# Fitting a minibinder to a GP-PDE domain, side chain by side chain

The target was a GP-PDE domain-containing protein, named for the glycerophosphodiester phosphodiesterase family. The sequence used here may represent a single domain.

Target sequence: MSALAVAHRGDPRGAVENTLAAIRLAGAAGAGAIEVDLRRTTDGVIVLHHDDDLSRLRGRPERIADLTLPELHALAPEVPTLAEALETADRPLLLDTGDPALAVAALAEIGATDAMFCGSAEAMAAVRARDDRITLFLSWYGAEPPAEPVLTAVRPQYYNPEHRFLSSEEVRVWHTRGIKVSCWTVDDAARREELISWGVDAIISNDVEGVVKSCA

The starting design was a 67-residue minibinder: GEEKRREENLKIMIEVLNVAIRLGEEKGYKTKEELVKYLMEFKNLFPAFTEEEIEKTLRELVDEFLA

This is the structural model for those sequences.
Amino acid sequence: MSALAVAHRGDPRGAVENTLAAIRLAGAAGAGAIEVDLRRTTDGVIVLHHDDDLSRLRGRPERIADLTLPELHALAPEVPTLAEALETADRPLLLDTGDPALAVAALAEIGATDAMFCGSAEAMAAVRARDDRITLFLSWYGAEPPAEPVLTAVRPQYYNPEHRFLSSEEVRVWHTRGIKVSCWTVDDAARREELISWGVDAIISNDVEGVVKSCA
Amino acid sequence: GEEKRREENLKIMIEVLNVAIRLGEEKGYKTKEELVKYLMEFKNLFPAFTEEEIEKTLRELVDEFLA
Repeated sequence: MSALAVAHRGDPRGAVENTLAAIRLAGAAGAGAIEVDLRRTTDGVIVLHHDDDLSRLRGRPERIADLTLPELHALAPEVPTLAEALETADRPLLLDTGDPALAVAALAEIGATDAMFCGSAEAMAAVRARDDRITLFLSWYGAEPPAEPVLTAVRPQYYNPEHRFLSSEEVRVWHTRGIKVSCWTVDDAARREELISWGVDAIISNDVEGVVKSCA
Repeated sequence: GEEKRREENLKIMIEVLNVAIRLGEEKGYKTKEELVKYLMEFKNLFPAFTEEEIEKTLRELVDEFLA
């Protein structure tokens, strides 16, 4: 019973995060899935980028939501579209968003692919309202577990909290409900071994080679 | 713009609430007030709207469902 090794934003140690190069490297390293972050341009194109703006990665103040795709590519040509990422990836993409409308737009774009979603309760509920079968990771940021209405609306395959909130007992409790457990972001190898010993089903990490080894 | 995004969020809220109505019916809730009370449990899924806006919308949907 091996855990799923999830590459965070592709392979961010080998290439710039959320780029086609990072996606290719994550697949070559043997990741079981590749997590990427979704944004949308002002002309409606879904692109891969974690931050609202270009400041951290490009030193520019512009927000992606204020740019058309051509304008974005003039400033940051390496930011891929979701369509390009879907064509490039040789592993399932795990599409991260907290925005319900963006999640629904991405659901329409992925078609019959094996892509999955992770993100906020509201975004995951929006996806579930349209698709009963797609794999959802319910991302969770607090110490208190999701309320029952959240679980009812989302019907997640994975409960996906920050790893610091997990205990061995919590993993067992989620498993008795038939819900798998994933966690993020676990770059420390000893911590990954501990989580796996508790029965965690997926681990999201920036250390792609390490998490593939841990989950093997 | 902002008005277009709000219209998208409203459409999504209606879709989620319509699923929740069917779940409430499956749980045996049959009257308007039973369904409304059940549906208000989902309010935190709609951060773009106030509780008042959410309750108004869900009451309209329940009325349509029961009609």

The site on the target was mostly helical and rich in small, nonpolar residues, including Ala101, Ala121, Ala125, Ala126, Ala129 and Ala153, along with Pro100, Val104 and Pro149. Its charges came from Arg40, Asp99, Glu122 and Arg130. The binder met this surface with two helices and a loop.

A prediction model supplied the structures and scored each edit's effect on the interface, so both were computed rather than measured. A script chose the edits, and every candidate was built on the best design so far and compared with it. Edits always refer to binder residues.

## 1. p.Leu45Asn

Leu45, on the binder's second helix, rested against target Ala121 and Ala125. Replacing it with asparagine was predicted to be strongly deleterious, and the starting design stayed in place. The candidate could not be positioned reliably on the target. Asparagine is close to leucine in size, but its polar amide probably made a poor partner for two alanine methyl groups.

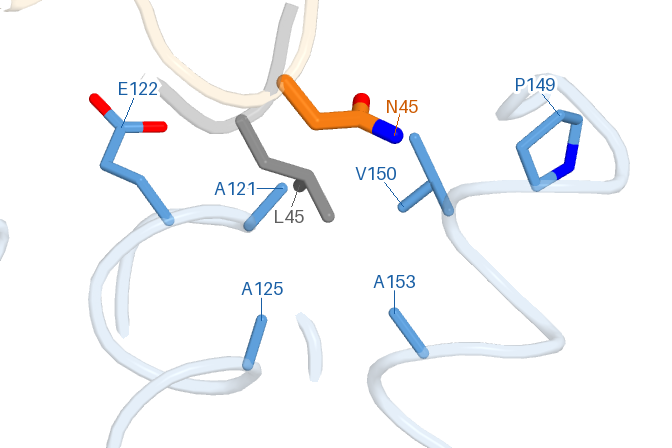
The p.Leu45Asn edit is laid onto the earlier pose, with the old side chain gray, the new one orange and target residues, including Ala121 and Ala125, blue. Dashes in these pictures mark polar contacts in a single prediction; the text goes by what most predictions agree on, which may be fewer bonds.

## 2. p.Glu15Asp

On the first helix, Glu15 formed a salt bridge with target Arg130. The calculation favored aspartate here, making this candidate the best design so far. Asp15 kept the same bridge with a side chain one methylene shorter. The contacts alone did not explain the gain, although a shorter side chain may give up less freedom when it pairs.

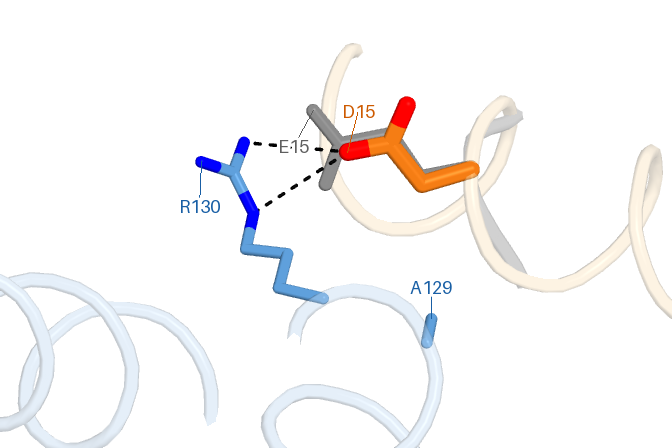
The p.Glu15Asp edit is shown beside target Ala129 and Arg130.

## 3. p.Lys11Asp + p.Leu45Arg

Binder Lys11 held a positive charge near the target's positive Arg130, while Leu45 covered target Ala121 and Ala125. Together, these edits were far inferior by the score and were dropped. No dependable binding arrangement emerged. Aspartate might have eased the repulsion while arginine brought bulk and charge onto a nonpolar patch, but their effects could not be separated.

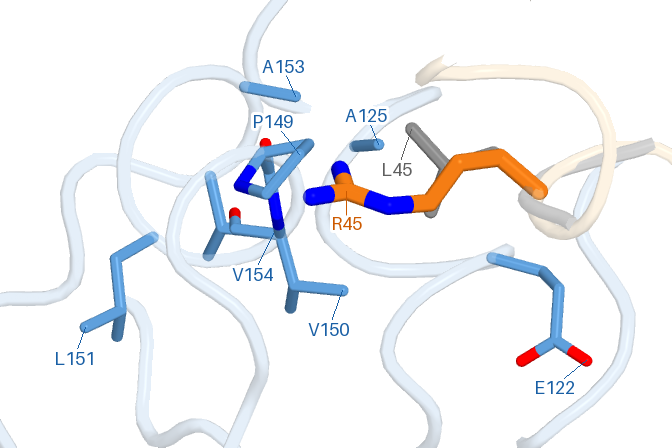
The p.Leu45Arg edit is overlaid on the earlier pose near target Glu122, Ala125 and Val150.

## 4. p.Val16Tyr

Val16, on the first helix, only grazed target Ala125, Ala126 and Ala129. With tyrosine there, the candidate was predicted to bind much more weakly, and valine stayed. The binder's placement became uncertain. A light contact need not mean spare room, and the gap between the helices was probably too narrow for an aromatic ring.

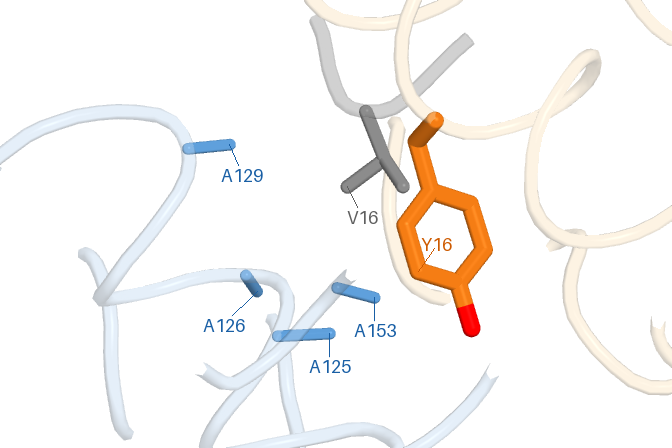
Target Ala125, Ala126, Ala129 and Ala153 are drawn around p.Val16Tyr.

## 5. p.Leu45Val

This edit put a smaller hydrophobic residue where Leu45 met target Ala121 and Ala125. It was heavily disfavored by the calculation and was not kept.

Val45 touched target Ala121 and Glu122 but lost Ala125. Elsewhere, binder Val16 settled against target Ala125 and Ala126, binder Leu23 met target Thr152, and binder Arg5 no longer sat near target Arg40. These changes suggest that the binder shifted around the shorter, beta-branched side chain without recovering leucine's fit.

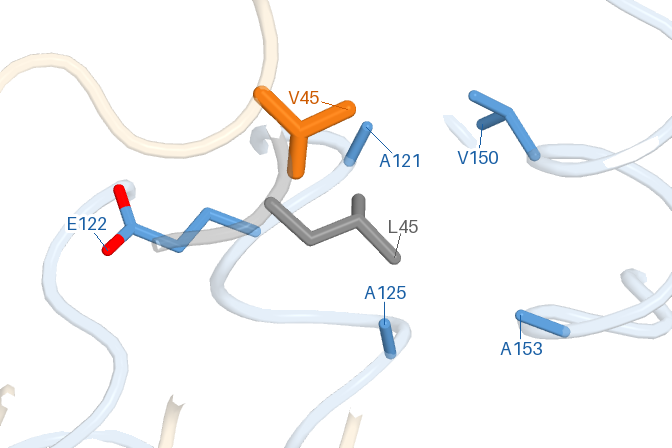
The p.Leu45Val edit appears with target Ala121, Glu122 and Ala125.

## 6. p.Arg5Lys

In the best design so far, Arg5 on the first helix formed a salt bridge with target Asp99 but also lay near the like charge of target Arg40. Lysine was predicted to be neutral, so arginine remained. Lys5 made no consistent contact with the target. Losing an attraction and a repulsion together may have left the balance unchanged.

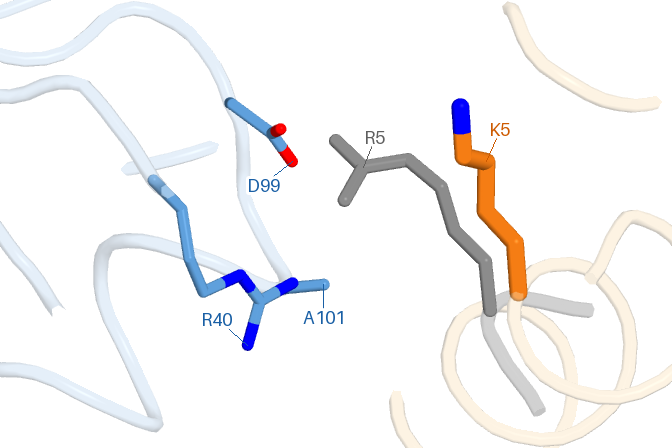
Target Arg40, Asp99 and Ala101 are shown with p.Arg5Lys.

## 7. p.Leu45Asp

Aspartate replaced the binder leucine that lay against target Ala121 and Ala125. By the score, the candidate was far inferior, and it was set aside. The model found no convincing way to dock it. Burying a carboxylate means stripping away its water, a cost that alanine side chains probably could not repay.

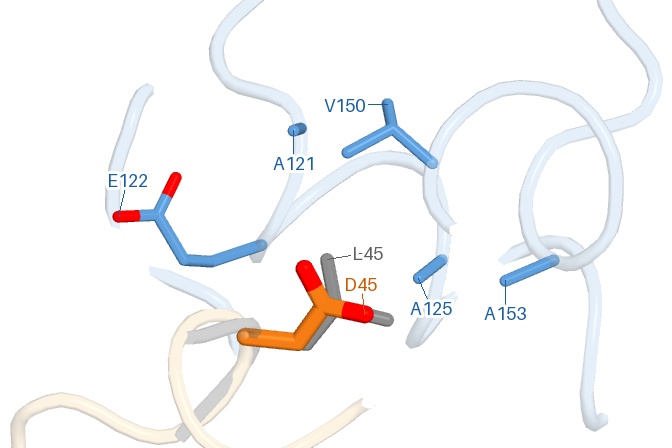
The p.Leu45Asp edit is superimposed on the earlier pose beside target Ala121 and Ala125.

## 8. p.Leu45Lys

Next, lysine took Leu45's place opposite target Ala121 and Ala125. Much weaker binding was predicted, and leucine was retained. The complex had no well-defined geometry. Although lysine has a long hydrocarbon stem and target Glu122 was nearby, neither apparently made up for losing a branched, nonpolar tip.

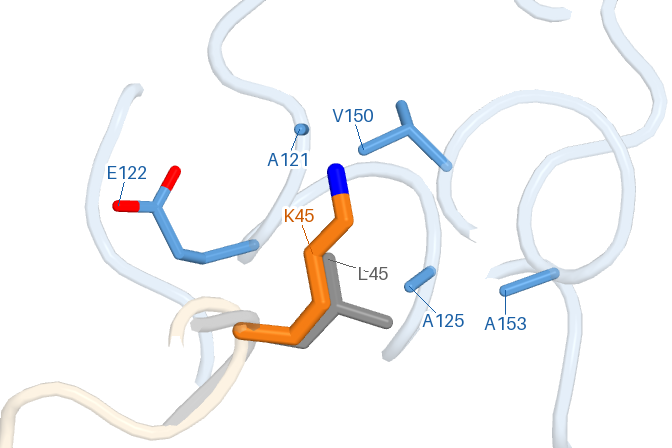
The p.Leu45Lys edit is placed on the earlier pose with target Ala121, Glu122 and Ala125.

## 9. p.Leu45Phe

This candidate offered target Ala121 and Ala125 an aromatic ring in place of Leu45. The calculation strongly disfavored it, leaving the best design so far unchanged. Its position on the target was unresolved. Since both valine and phenylalanine fared badly, hydrophobicity alone seemed insufficient, and the patch probably also selected for leucine's length and shape.

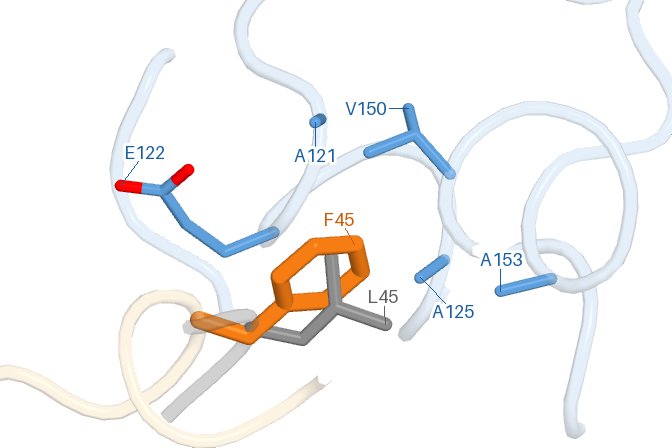
The p.Leu45Phe edit is drawn among target Ala121, Ala125, Val150 and Ala153.

## 10. p.Val16Arg

Binder Val16, in light contact with target Ala125, Ala126 and Ala129, became arginine. The edit was predicted to be highly deleterious and was discarded. No trustworthy pose was obtained. Like tyrosine, arginine was probably too large for the space, and it also carried a charge toward three nonpolar side chains.

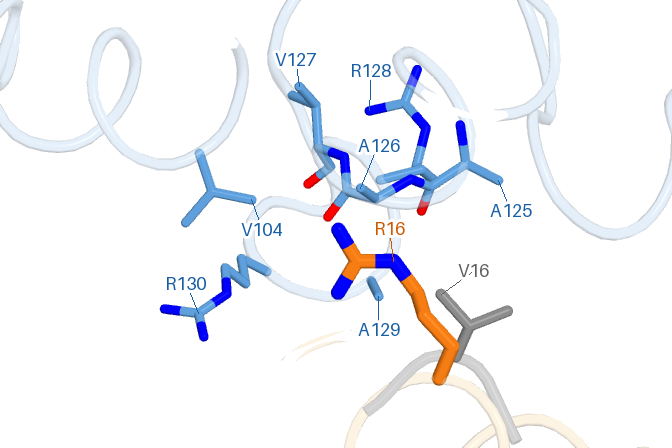
The p.Val16Arg edit is laid over the earlier pose near target Ala125, Ala126 and Ala129.

## 11. p.Glu41Tyr

Glu41, on the second helix, leaned against target Pro149. Tyrosine proved far inferior by the score, so glutamate stayed. Tyr41 still lay against the same proline. Aromatic rings often pair well with proline, and the contacts offered no explanation for so large a drop.

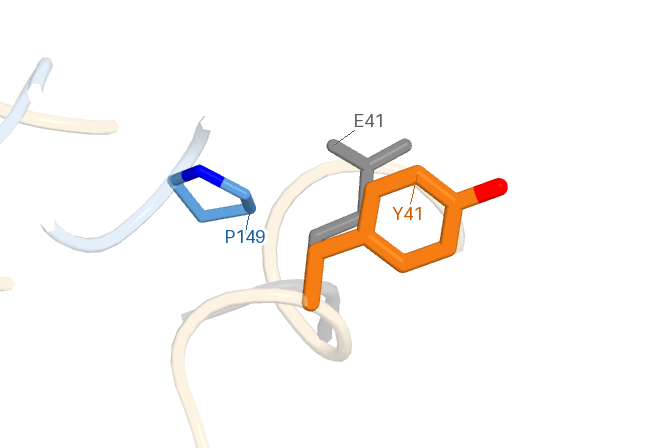
Target Pro149 is shown next to p.Glu41Tyr.

## 12. p.Tyr38Leu

Also on the second helix, Tyr38 just brushed target Thr152. The leucine candidate was predicted to bind more weakly and was not carried forward. Leu38 had no stable contact with the target. The longer tyrosine may have covered the edge of the interface or helped to support the binder's own fold.

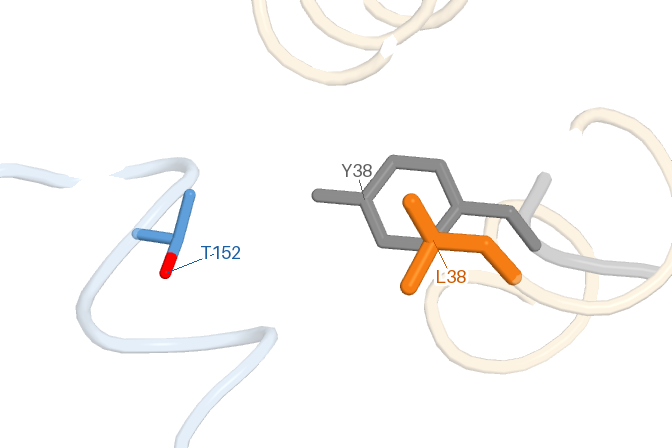
The p.Tyr38Leu edit is pictured with target Thr152.

## 13. p.Asp15His

Binder Asp15 formed the salt bridge to target Arg130. Exchanging it for histidine was sharply disfavored by the calculation, and aspartate remained. The model could not settle on a bound arrangement. Glutamate and aspartate had both paired with the arginine, so the loss of negative charge was a likely cause, perhaps compounded by the ring's bulk.

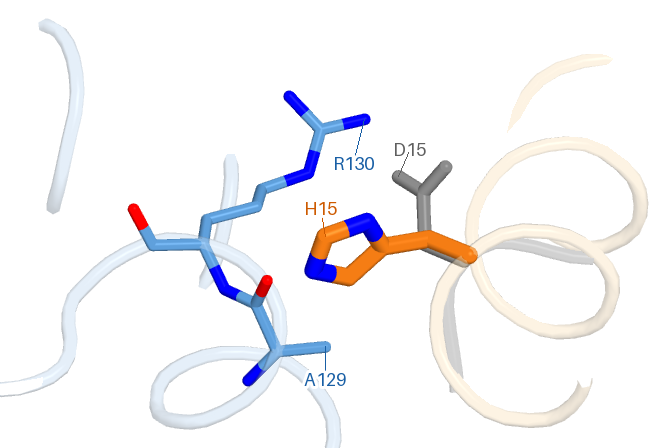
The p.Asp15His edit is mapped onto the earlier pose beside target Ala129 and Arg130.

## 14. p.Lys11Glu

This edit reversed the charge of binder Lys11, which sat close to target Arg130. It was predicted to be beneficial, and Glu11 joined Asp15 in the best design so far. The glutamate made only glancing contact with Arg130 and formed no salt bridge. The gain therefore probably came from removing a repulsion, perhaps with some longer-range attraction.

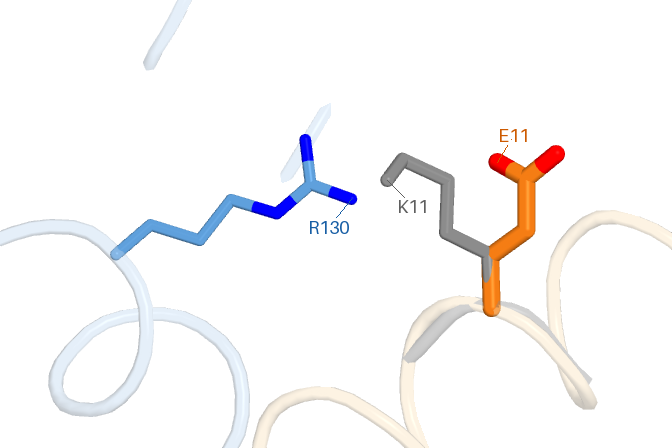
Target Arg130 is drawn alongside p.Lys11Glu.

## 15. p.Glu8Met + p.Leu45Phe

Binder Glu8 formed a salt bridge with target Arg40 and touched target Ala101, while Leu45 sat on target Ala121 and Ala125. The pair of edits was predicted to be severely deleterious, and neither was kept. The modelled complex was too uncertain to interpret. Phenylalanine alone had caused a large drop in candidate 9 and could account for this one, leaving methionine's effect unknown.

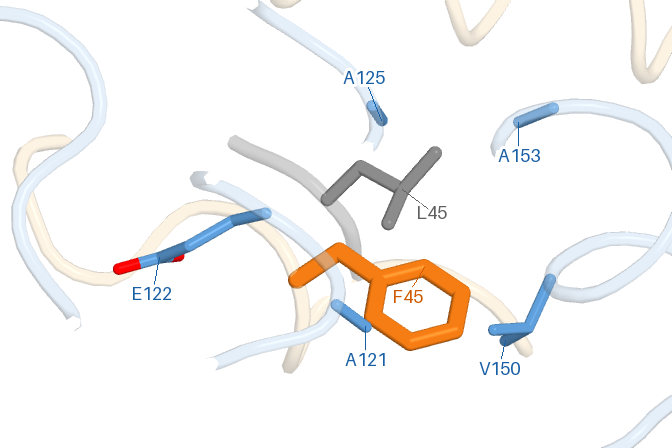
The p.Leu45Phe edit is shown facing target Ala121, Ala125 and Val150.

## 16. p.Leu23Ala + p.Pro47Lys

Leu23, on the first helix, scarcely reached target Thr152, and Pro47, in the binder's loop, rested on target Glu122. This candidate was predicted to bind much more tightly and became the best design so far.

Lys47 kept the contact with Glu122 and added a salt bridge to it. Ala23 still skimmed Thr152, and binder Val16 now sat more firmly against target Ala125. The new charge pair, a loop freed from proline's constraints or the smaller residue at position 23 could each have helped, but neither edit was tested alone.

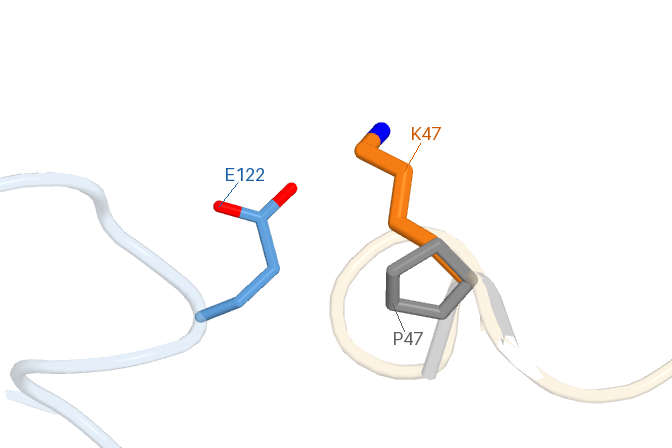
The p.Pro47Lys edit appears beside target Glu122.

## 17. p.Arg5Tyr

Tyrosine replaced binder Arg5, which paired with target Asp99 while lying close to target Arg40. The calculation showed no clear preference, and arginine was kept. Tyr5 hydrogen-bonded to Asp99 and nestled against it and target Ala101. With arginine, lysine and tyrosine making such different contacts to so little effect, the position seemed tolerant.

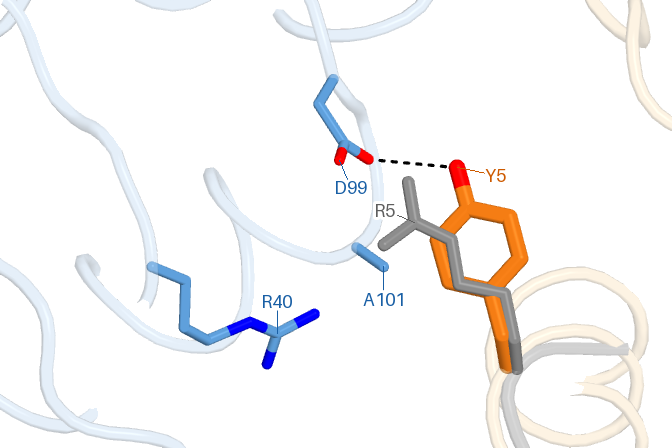
The p.Arg5Tyr edit is displayed with target Arg40, Asp99 and Ala101.

## 18. p.Lys47His

Binder Lys47 lay against target Glu122 and formed a salt bridge with it. Histidine was about equal by the score, so lysine stayed. His47 remained against Glu122 and made hydrogen bonds to it, including a backbone bond, while binder Glu8 lost its salt bridge to target Arg40. The hydrogen bonds may have compensated, or the salt bridges may have contributed only modestly.

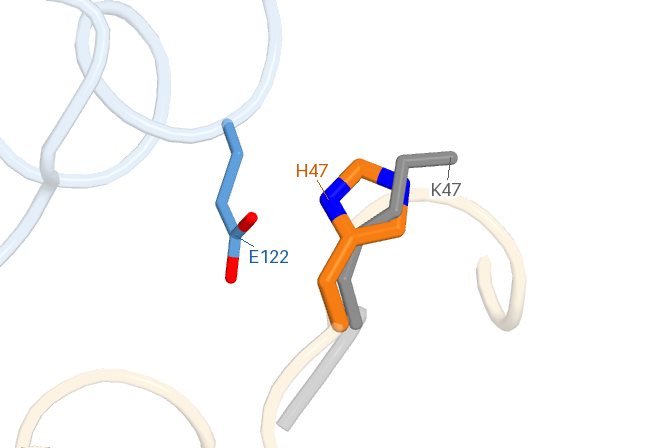
Target Glu122 is pictured with p.Lys47His.

## What the predictions favor for this target

The best design overall was candidate 16, carrying p.Lys11Glu + p.Glu15Asp + p.Leu23Ala + p.Pro47Lys. It was far superior to the start by the score, and its interface was predicted with confidence.

Final sequence: GEEKRREENLEIMIDVLNVAIRAGEEKGYKTKEELVKYLMEFKNLFKAFTEEEIEKTLRELVDEFLA

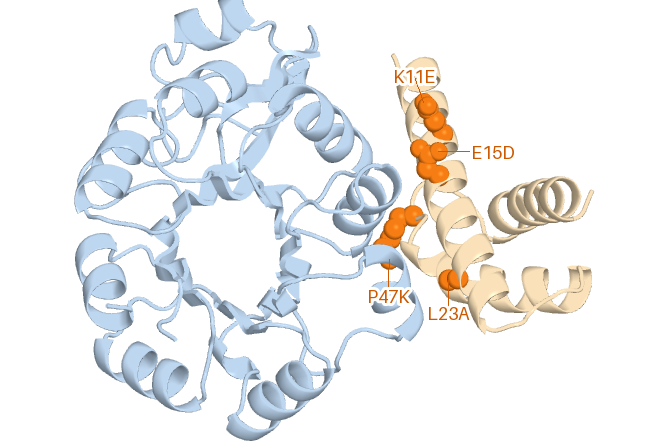
The whole final complex is shown with the target pale blue, the binder pale orange and the side chains that differ from the start as orange spheres.

The predictions favor a closely fitted, nonpolar center. Binder position 45 needs leucine against target Ala121 and Ala125, judging by the smaller, aromatic, polar and charged alternatives tried. Position 16 suits a compact residue such as valine. The rest of this surface was never varied: binder Ile12 on target Pro100, Ala101, Val104 and Ala126, binder Val19 on target Ala129, and binder Phe42 on target Pro149, Thr152 and Ala153.

Around that center, the calculation favors complementary polar groups. Target Arg130 is best met by acidic residues, with aspartate at binder position 15 and glutamate at 11. Target Glu122 accepts lysine or histidine at binder position 47, both assessed only alongside Ala23. Binder Glu8 pairs with target Arg40, though that bridge may be dispensable, and position 5 allows some variety.

The changes predicted to be worth avoiding are replacing Leu45, putting a bulky side chain at 16, removing the acid at 15 and leaving a positive charge at 11. Binder Tyr38 and Glu41 are also best retained on this evidence, since the one replacement tried at each was disfavored despite their modest contacts.